An antibody Fv against a Streptomyces acyl carrier protein

An aspartate sits on a loop of our target, just past a pair of glycines and a few residues short of another aspartate. This acidic patch and the helices beside it form the site we are looking at, on an acyl carrier protein from Streptomyces. Nothing here has been measured at the bench: every structure and every effect on binding is a model's prediction.

The target sequence is: MDETAGVTVAPADASGPAEADVVRTVVDALSSTLGVPGGVDAHDDFFELGGNSLLAAQTVALLRRRLGVKVTVRELFTARTAAALAALIGPRVLAARS

The starting antibody Fv is: VH: EVQLVQSGAEVKKPGASVKVSCKASGYTFTDFRIYWVRQAPGQGLEWIGEILPSMGITNFNEKFKSRATLTVDTSTSTAYLELSSLRSEDTAVYYCARLQRESYWGQGTLVTVSS VL: DIQMTQSPSSLSASVGDRVTITCKASQNVYTVLAWFQQKPGKAPKGLIYSATNLESGVPSRFSGSGSGTDFTLTISSLQPEDFATYYCQQRLTLPFTFGQGTKVEIK

Co-folded model of the target and the binder:
């Protein structure tokens, strides 16, 4: 639960906040579902950290709720990392906010 | 209080190996990655690699991957960097760090490689 | 590799000045960027994580802003203890890379 202060400071960088939020949101979701209390890194491989289909379904469900966009288990499996998944779904989040 | 305490300075000849230790205290060692960073004299910071102690998972800067080994001993909460085939350009201060949110750095270990 | 370029490489300023240091990433790093302070002969000290979040115990005169490729560290009123070199670092992709550093000298 560490999304406190960063959101309040970016009015001048309006185009960045939506994508920036996505990476942080994916990292937080993976950290929670994979049980890495210190947090996963954006480049961590989901399967190397013990990911499986159950944890993927839980992660995707959490991301759909928090981001309000389509995210699938197959997309998580293909992306494997928070950075890659955020790059894939970030345009959806940006489009949904506009 | 989170602390990372490193082993003392080393003097090595080219071709040798060095093993730097980093003892952690004040937190659950297996919850957080240990990063390794070096700084040559008068130069900036260079990332070497990282290890997640709970799983032994490592990532390396490709520059070091063939010569660097990262290990942990969870019973002593200690991380190790071993760098082999040393060259004079490996002369640097080597740091361990915990960097995911709040950051904590070891005091540094000077490794001098001279012929 | 993602190159991190800091500007300026060095600066001189007086106590009380507002100091701004920039860091430019060669590719989008979102907000996966940290700022560190290093004094001569000492280990680095973390200031900012995730581009904008102040680490605990860091004075409120320090702030970070930006996302994507352009980032700024600001010291609102420079103090004598702020003489140091400042580094940005991205941790989005391997290898993690630091900027070359910005040396802040007190006039």
């Amino acid at each position: 639960m560490d999304e406190t202060a960063g959101v309040t400071v970016a009015p001048a960088d309006a185009s960045g906040p939506a994508e920036a939020d996505v990476v942080r949101t994916v990292v937080d979701a993976l950290s929670s579902t994979l049980g890495v209390p210190g947090g996963v890194d954006a480049h961590d491989d989901f399967f190397e950290l013990g990911g499986n289909s159950l944890l993927a379904a839980q992660t995707v469900a959490l991301l759909r709720r928090r981001l309000g966009v389509k995210v699938t288990v197959r997309e998580l499996f293909t992306a494997r990392t928070a950075a890659a998944l955020a790059a894939l779904i970030g345009p959806r989040v940006l489009a949904a906010r506009s | 209080e989170v602390q990372l305490v490193q082993s003392g300075a080393e003097v090595k000849k080219p071709g040798a190996s060095v093993k730097v230790s980093c003892k952690a205290s004040g937190y659950t060692f297996t919850d957080f990655r240990i990063y390794w960073v070096r700084q040559a004299p008068g130069q900036g910071l260079e990332w070497i690699g990282e290890i997640l102690p709970s799983m032994g998972i490592t990532n390396f800067n490709e520059k070091f991957k063939s010569r660097a080994t990262l290990t942990v001993d969870t019973s002593t909460s200690t991380a190790y960097l071993e760098l082999s085939s040393l060259r004079s350009e490996d002369t640097a201060v080597y740091y361990c760090a915990r960097l995911q949110r709040e950051s904590y750095w070891g005091q540094g270990t000077l490794v001098t490689v001279s012929s | 590799d993602i190159q991190m370029t800091q500007s300026p490489s060095s600066l001189s300023a007086s106590v009380g000045d507002r100091v701004t240091i920039t860091c430019k990433a060669s590719q989008n790093v979102y907000t996966v960027l940290a700022w560190f302070q290093q004094k001569p002969g000492k280990a680095p000290k973390g200031l900012i994580y995730s581009a904008t979040n102040l680490e605990s115990g860091v004075p409120s005169r320090f702030s970070g802003s930006g996302s994507g490729t352009d980032f700024t560290l600001t010291i609102s009123s420079l103090q004598p203890e702020d003489f140091a070199t400042y580094y940005c670092q991205q941790r989005l992709t391997l290898p993690f890379t630091f900027g070359q550093g910005t040396k802040v000298e007190i006039k």

HC and LC denote the binder's heavy and light chains, numbered sequentially along each, and residues with neither label belong to the target. Our aspartate is D41. At the start, HC R33 forms salt bridges with D41 and D44, HC Y35 hydrogen-bonds to D41, and HC E50 sits near both acids. HC D31, HC F32 and HC Q100 hold the loop from P37 to G39. LC Y30 and LC T31 lie against the helix around A20, while LC L94 and LC F96 meet H43. Each variant is built on the best design so far, the incumbent, and compared with it.

We begin with R to Y at HC position 33, which is predicted to weaken binding greatly. The arginine pairs with D41 and D44, whereas with tyrosine the model cannot place the antibody reliably. A neutral ring is presumably a poor partner for these carboxylates.

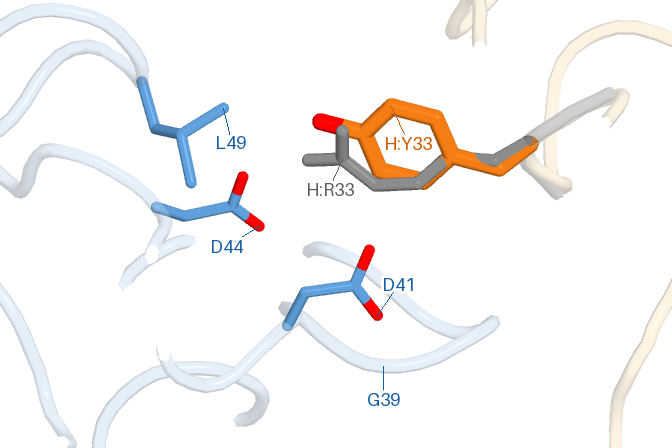
R to Y at HC position 33, overlaid on the earlier pose near G39, D41, D44 and L49, with the old side chain gray, the new one orange and target residues blue. Throughout, dashed lines are the polar contacts of just the one model drawn; some don't hold up in repeat predictions, and the text doesn't count them.

E to N at HC position 50 is predicted to be neutral. An acid close to D41 and D44 becomes an amide that hydrogen-bonds to D41, while HC L52 reaches V36 and LC V32 reaches V23. That sounds favorable, and the contacts do not explain the lack of gain. The glutamate stays.

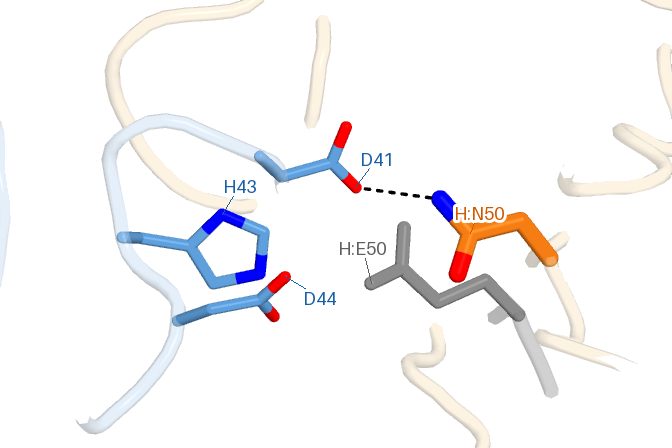
E to N at HC position 50, with target D41, H43 and D44.

Next is N to G at LC position 53, predicted to be harmless. Neither residue holds a lasting contact with the target, so there is probably little to lose, although the antibody settles somewhat differently. We keep the incumbent.

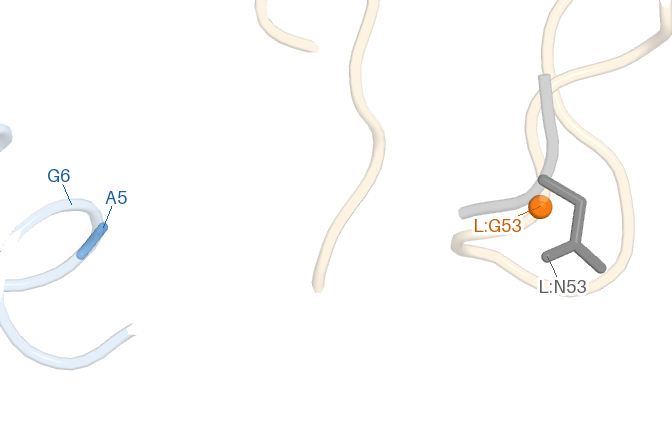
N to G at LC position 53, with target A5 and G6.

With R to K at LC position 91, the variant is expected to be a much stronger binder. The arginine only grazes A42 and H43, but the lysine forms a salt bridge with D41, and LC V32 and LC L92 both close in on V23. The charge is unchanged, so the slimmer side chain may simply fit better. This becomes the incumbent.

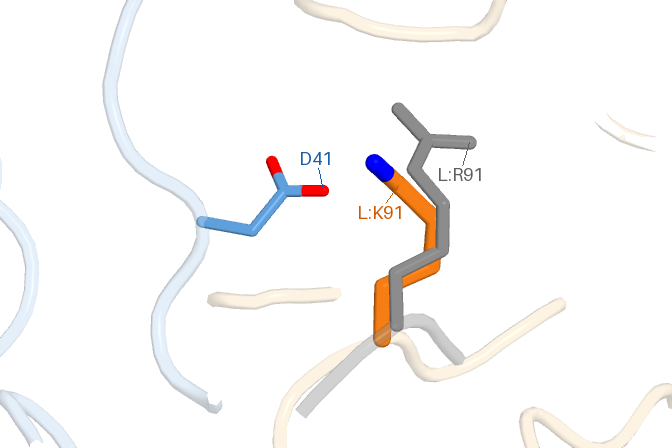
R to K at LC position 91, with target D41.

Now we pair R to F at HC position 33 with L to Q at LC position 94. Together they are predicted to be highly deleterious. The swaps remove the charge facing D41 and D44 and the leucine against H43, and no convincing complex emerges. We cannot divide the blame, though the result echoes the tyrosine at HC 33.

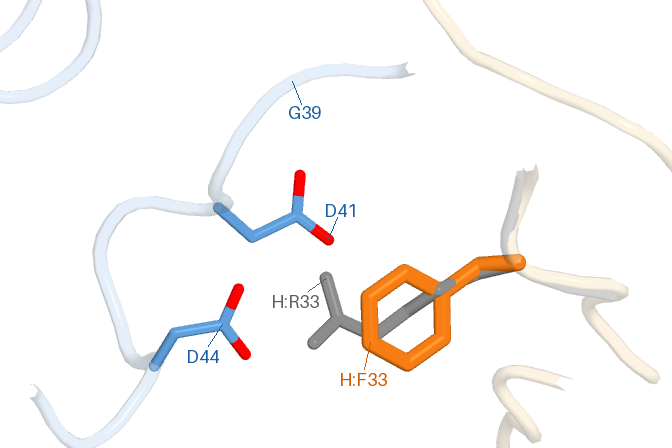
R to F at HC position 33, overlaid on the earlier pose near target G39, D41 and D44.

N to P at LC position 28, in CDR-L1, is predicted to be very harmful. The asparagine merely brushes E19, and the proline makes no steady contact. Elsewhere, LC Y30 leaves A20, and HC R101 loses a salt bridge it has with D28 in the incumbent. Proline restricts the backbone and may reshape the loop.

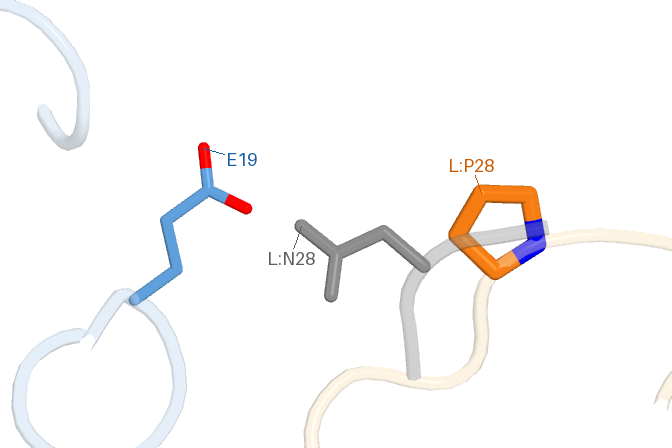
N to P at LC position 28, with target E19.

T to S at LC position 31 is expected to give a weaker binder. Threonine rests against A20 and hydrogen-bonds to R24, while serine hardly reaches A20 and loses that bond. The missing methyl group may help fill the space and aim the hydroxyl.

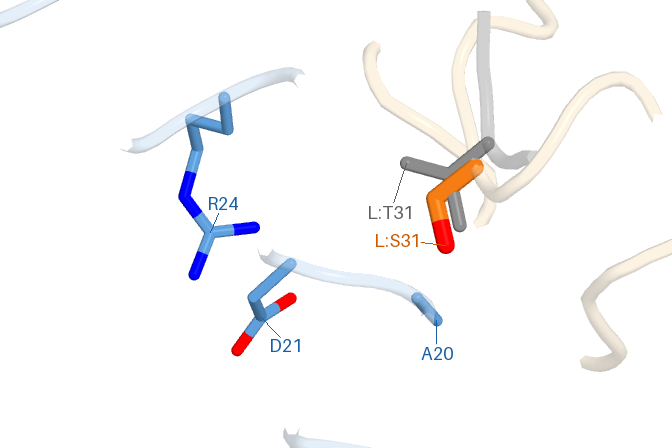
T to S at LC position 31, with target A20, D21 and R24.

Combining R to K at HC position 101 with L to N at LC position 94 is predicted to weaken binding sharply. The old residues engage D28 and H43 respectively, and neither replacement keeps hold of the target. The antibody moves, and LC K91 loses D41. Either swap could be responsible.

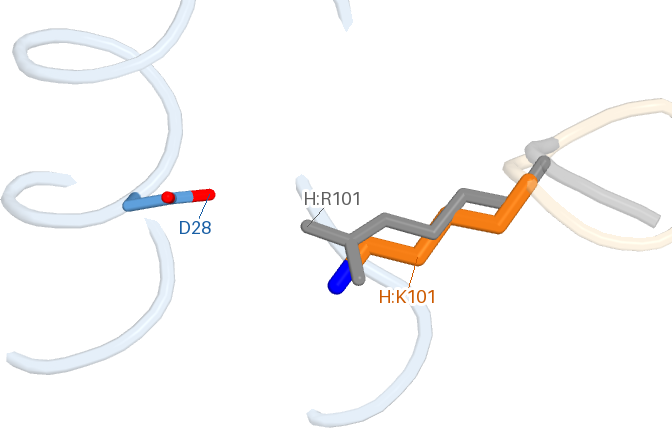
R to K at HC position 101, with target D28.

Y to D at LC position 30 is predicted to be strongly deleterious. The tyrosine covers A20, V23 and A86, and with aspartate the model finds no dependable arrangement. A short, charged side chain is likely a bad match for this nonpolar patch between helices.

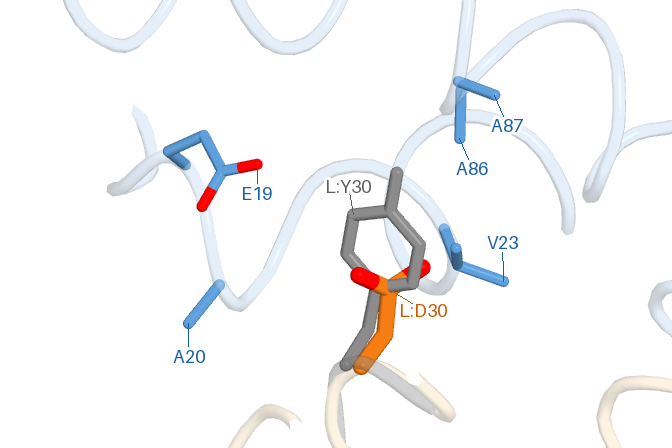
Y to D at LC position 30, overlaid on the earlier pose near target E19, A20, V23, A86 and A87.

For Y to K at HC position 35, we expect a much weaker binder. A hydrogen bond to D41 becomes a salt bridge, and HC Q100 gains a hydrogen bond to the G38 backbone, but LC K91 loses its own bridge to D41. Perhaps the positive charges crowd one another, or the ring is needed as support.

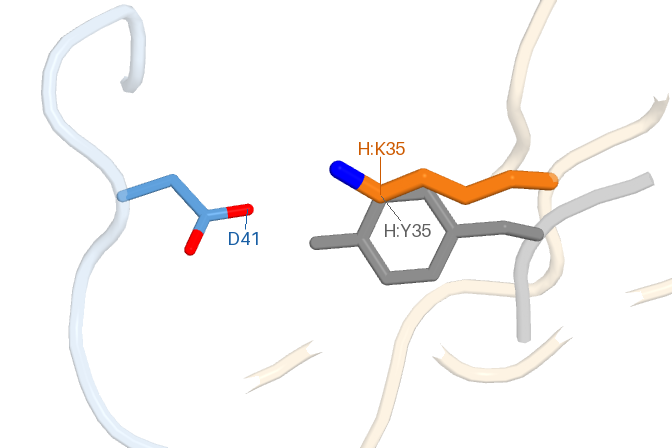
Y to K at HC position 35, with target D41.

R to Y at HC position 33, this time with Y to L at LC position 30, is predicted to be very harmful. The residues serving the acidic loop and the nonpolar patch both change, and the antibody has no trustworthy placement. Since tyrosine at HC 33 does similar damage alone, we learn little about the leucine.

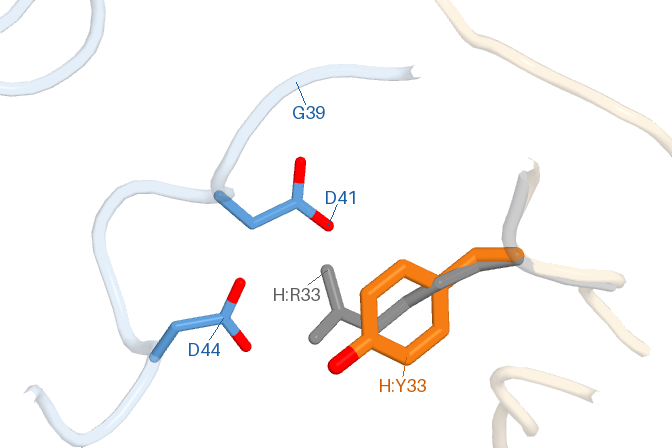
R to Y at HC position 33, overlaid on the earlier pose near target G39, D41 and D44.

N to R at LC position 28 is predicted to weaken binding considerably. A glancing contact with E19 turns into a salt bridge, but LC Y30 comes off A20, LC V32 comes off V23, and HC I57 slides from E48 to L49. As with proline, the cost may lie in disturbing how CDR-L1 sits on the helix.

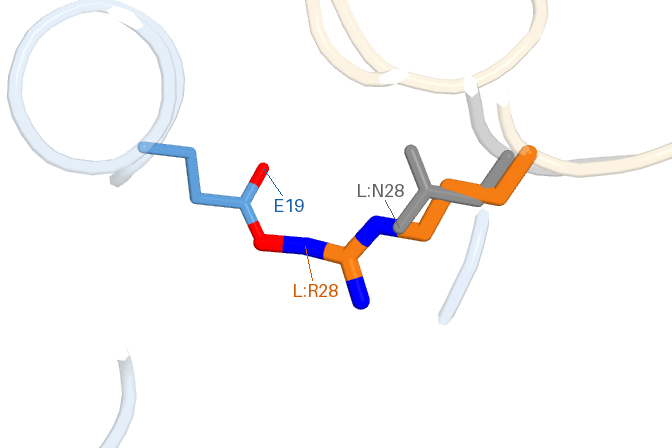
N to R at LC position 28, with the old binder overlaid on the new pose and target E19 drawn.

With F to S at HC position 32, the prediction is a far weaker binder. The ring lies over G38, and serine keeps no contact. As the antibody repositions, HC D31 loses P37 and its backbone hydrogen bond to G38, and HC Q100 loses the G39 backbone. Glycine leaves the main chain exposed, and a flat ring against it seems to steady the neighboring bonds.

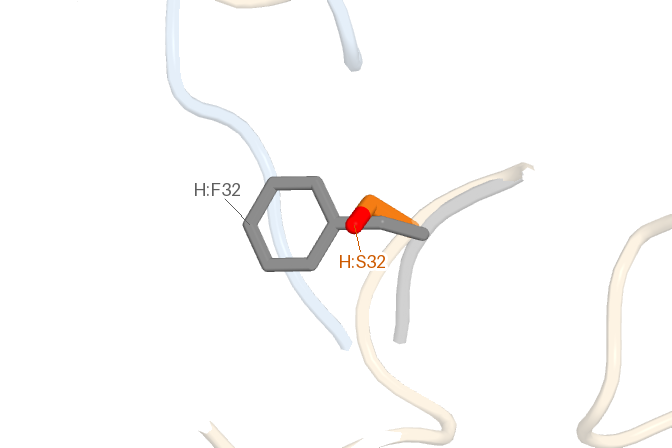
F to S at HC position 32, with the old binder overlaid on the new pose and no target residue near enough to draw.

T to D at LC position 31 is predicted to be beneficial. Aspartate keeps the contact with A20, adds a backbone-to-backbone hydrogen bond there, and lies against R24, replacing the hydrogen bond with a salt bridge. LC K91 loses its bridge to D41, but the firmer grip on the helix apparently outweighs that. This is the new incumbent.

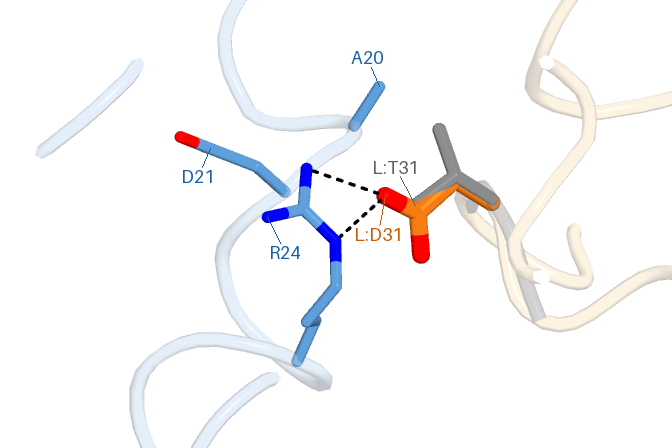
T to D at LC position 31, with the old binder overlaid on the new pose and target A20, D21 and R24 drawn.

R to K at HC position 33, together with E to G at HC position 102, is predicted to strengthen binding. Lysine preserves the salt bridges to D41 and D44, and HC 102 has no steady target contact before or after. LC K91 regains D41, while HC R101 trades D28 for a hydrogen bond to the P37 backbone. The lysine may fit better, or the glycine may let CDR-H3 adjust, but neither is tested alone. Both are carried forward.

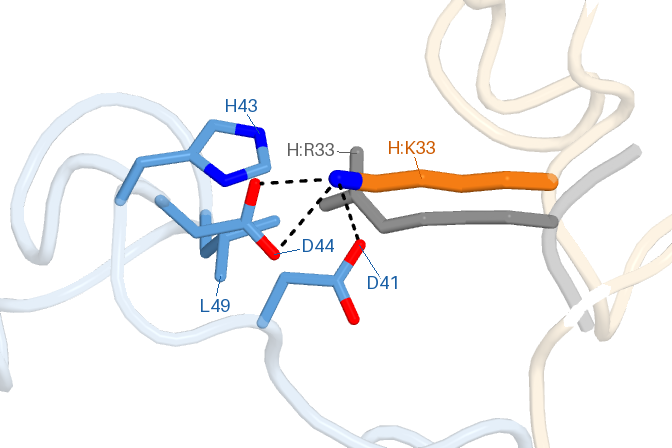
R to K at HC position 33, with target D41, H43, D44 and L49.

E to M at HC position 50 with S to R at LC position 50 is predicted to be severely deleterious. The glutamate, though near the target's acids, hydrogen-bonds to H43, which methionine only skims. The serine scarcely meets R24, and arginine puts a like charge beside it. LC D31 loses its backbone bond to A20, LC V32 loses V23, and LC K91 loses D41. Repulsion from R24 is a plausible cause, but the swaps cannot be separated.

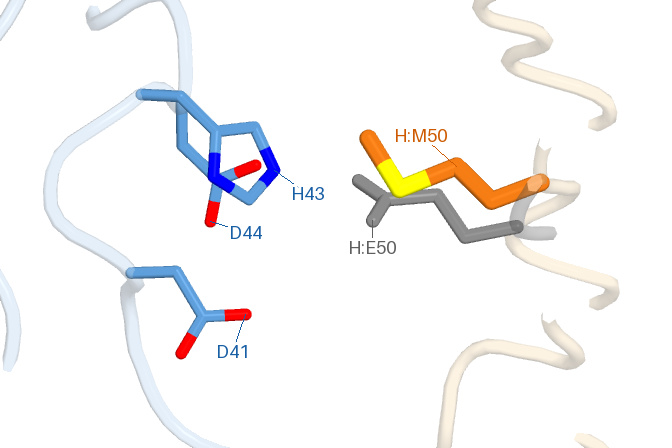
E to M at HC position 50, with target D41, H43 and D44.

The best design overall therefore carries HC K33, HC G102, LC D31 and LC K91. It is expected to be a much stronger binder than the start, and the model is confident of its interface.

Its sequence is: VH: EVQLVQSGAEVKKPGASVKVSCKASGYTFTDFKIYWVRQAPGQGLEWIGEILPSMGITNFNEKFKSRATLTVDTSTSTAYLELSSLRSEDTAVYYCARLQRGSYWGQGTLVTVSS VL: DIQMTQSPSSLSASVGDRVTITCKASQNVYDVLAWFQQKPGKAPKGLIYSATNLESGVPSRFSGSGSGTDFTLTISSLQPEDFATYYCQQKLTLPFTFGQGTKVEIK

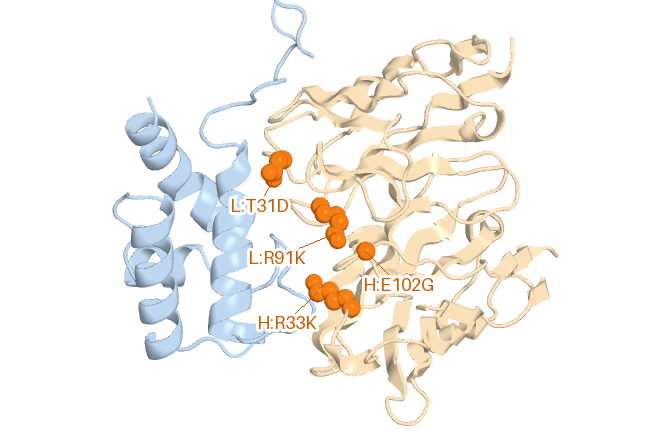
The whole final complex, with the target pale blue, the binder pale orange and the side chains that differ from the start as orange spheres.

So what does this target want? At D41 and D44, the predictions favor a positive side chain at HC 33, lysine at LC 91 and a hydrogen-bonding tyrosine at HC 35. Over G38, they favor the ring of HC F32, flanked by hydrogen bonds to the target's backbone. On the helices, they favor tyrosine at LC 30 against V23 and A86, and aspartate at LC 31 facing R24. The best design also keeps LC L94 and LC F96 against H43, though neither is tested alone.

The predictions argue against aromatics at HC 33, lysine at HC 35, serine at HC 32 or LC 31, aspartate at LC 30, proline or arginine at LC 28, and, less certainly, a positive charge beside R24. In these models, a new salt bridge is no guarantee of improvement, so always check what happens to the contacts around it.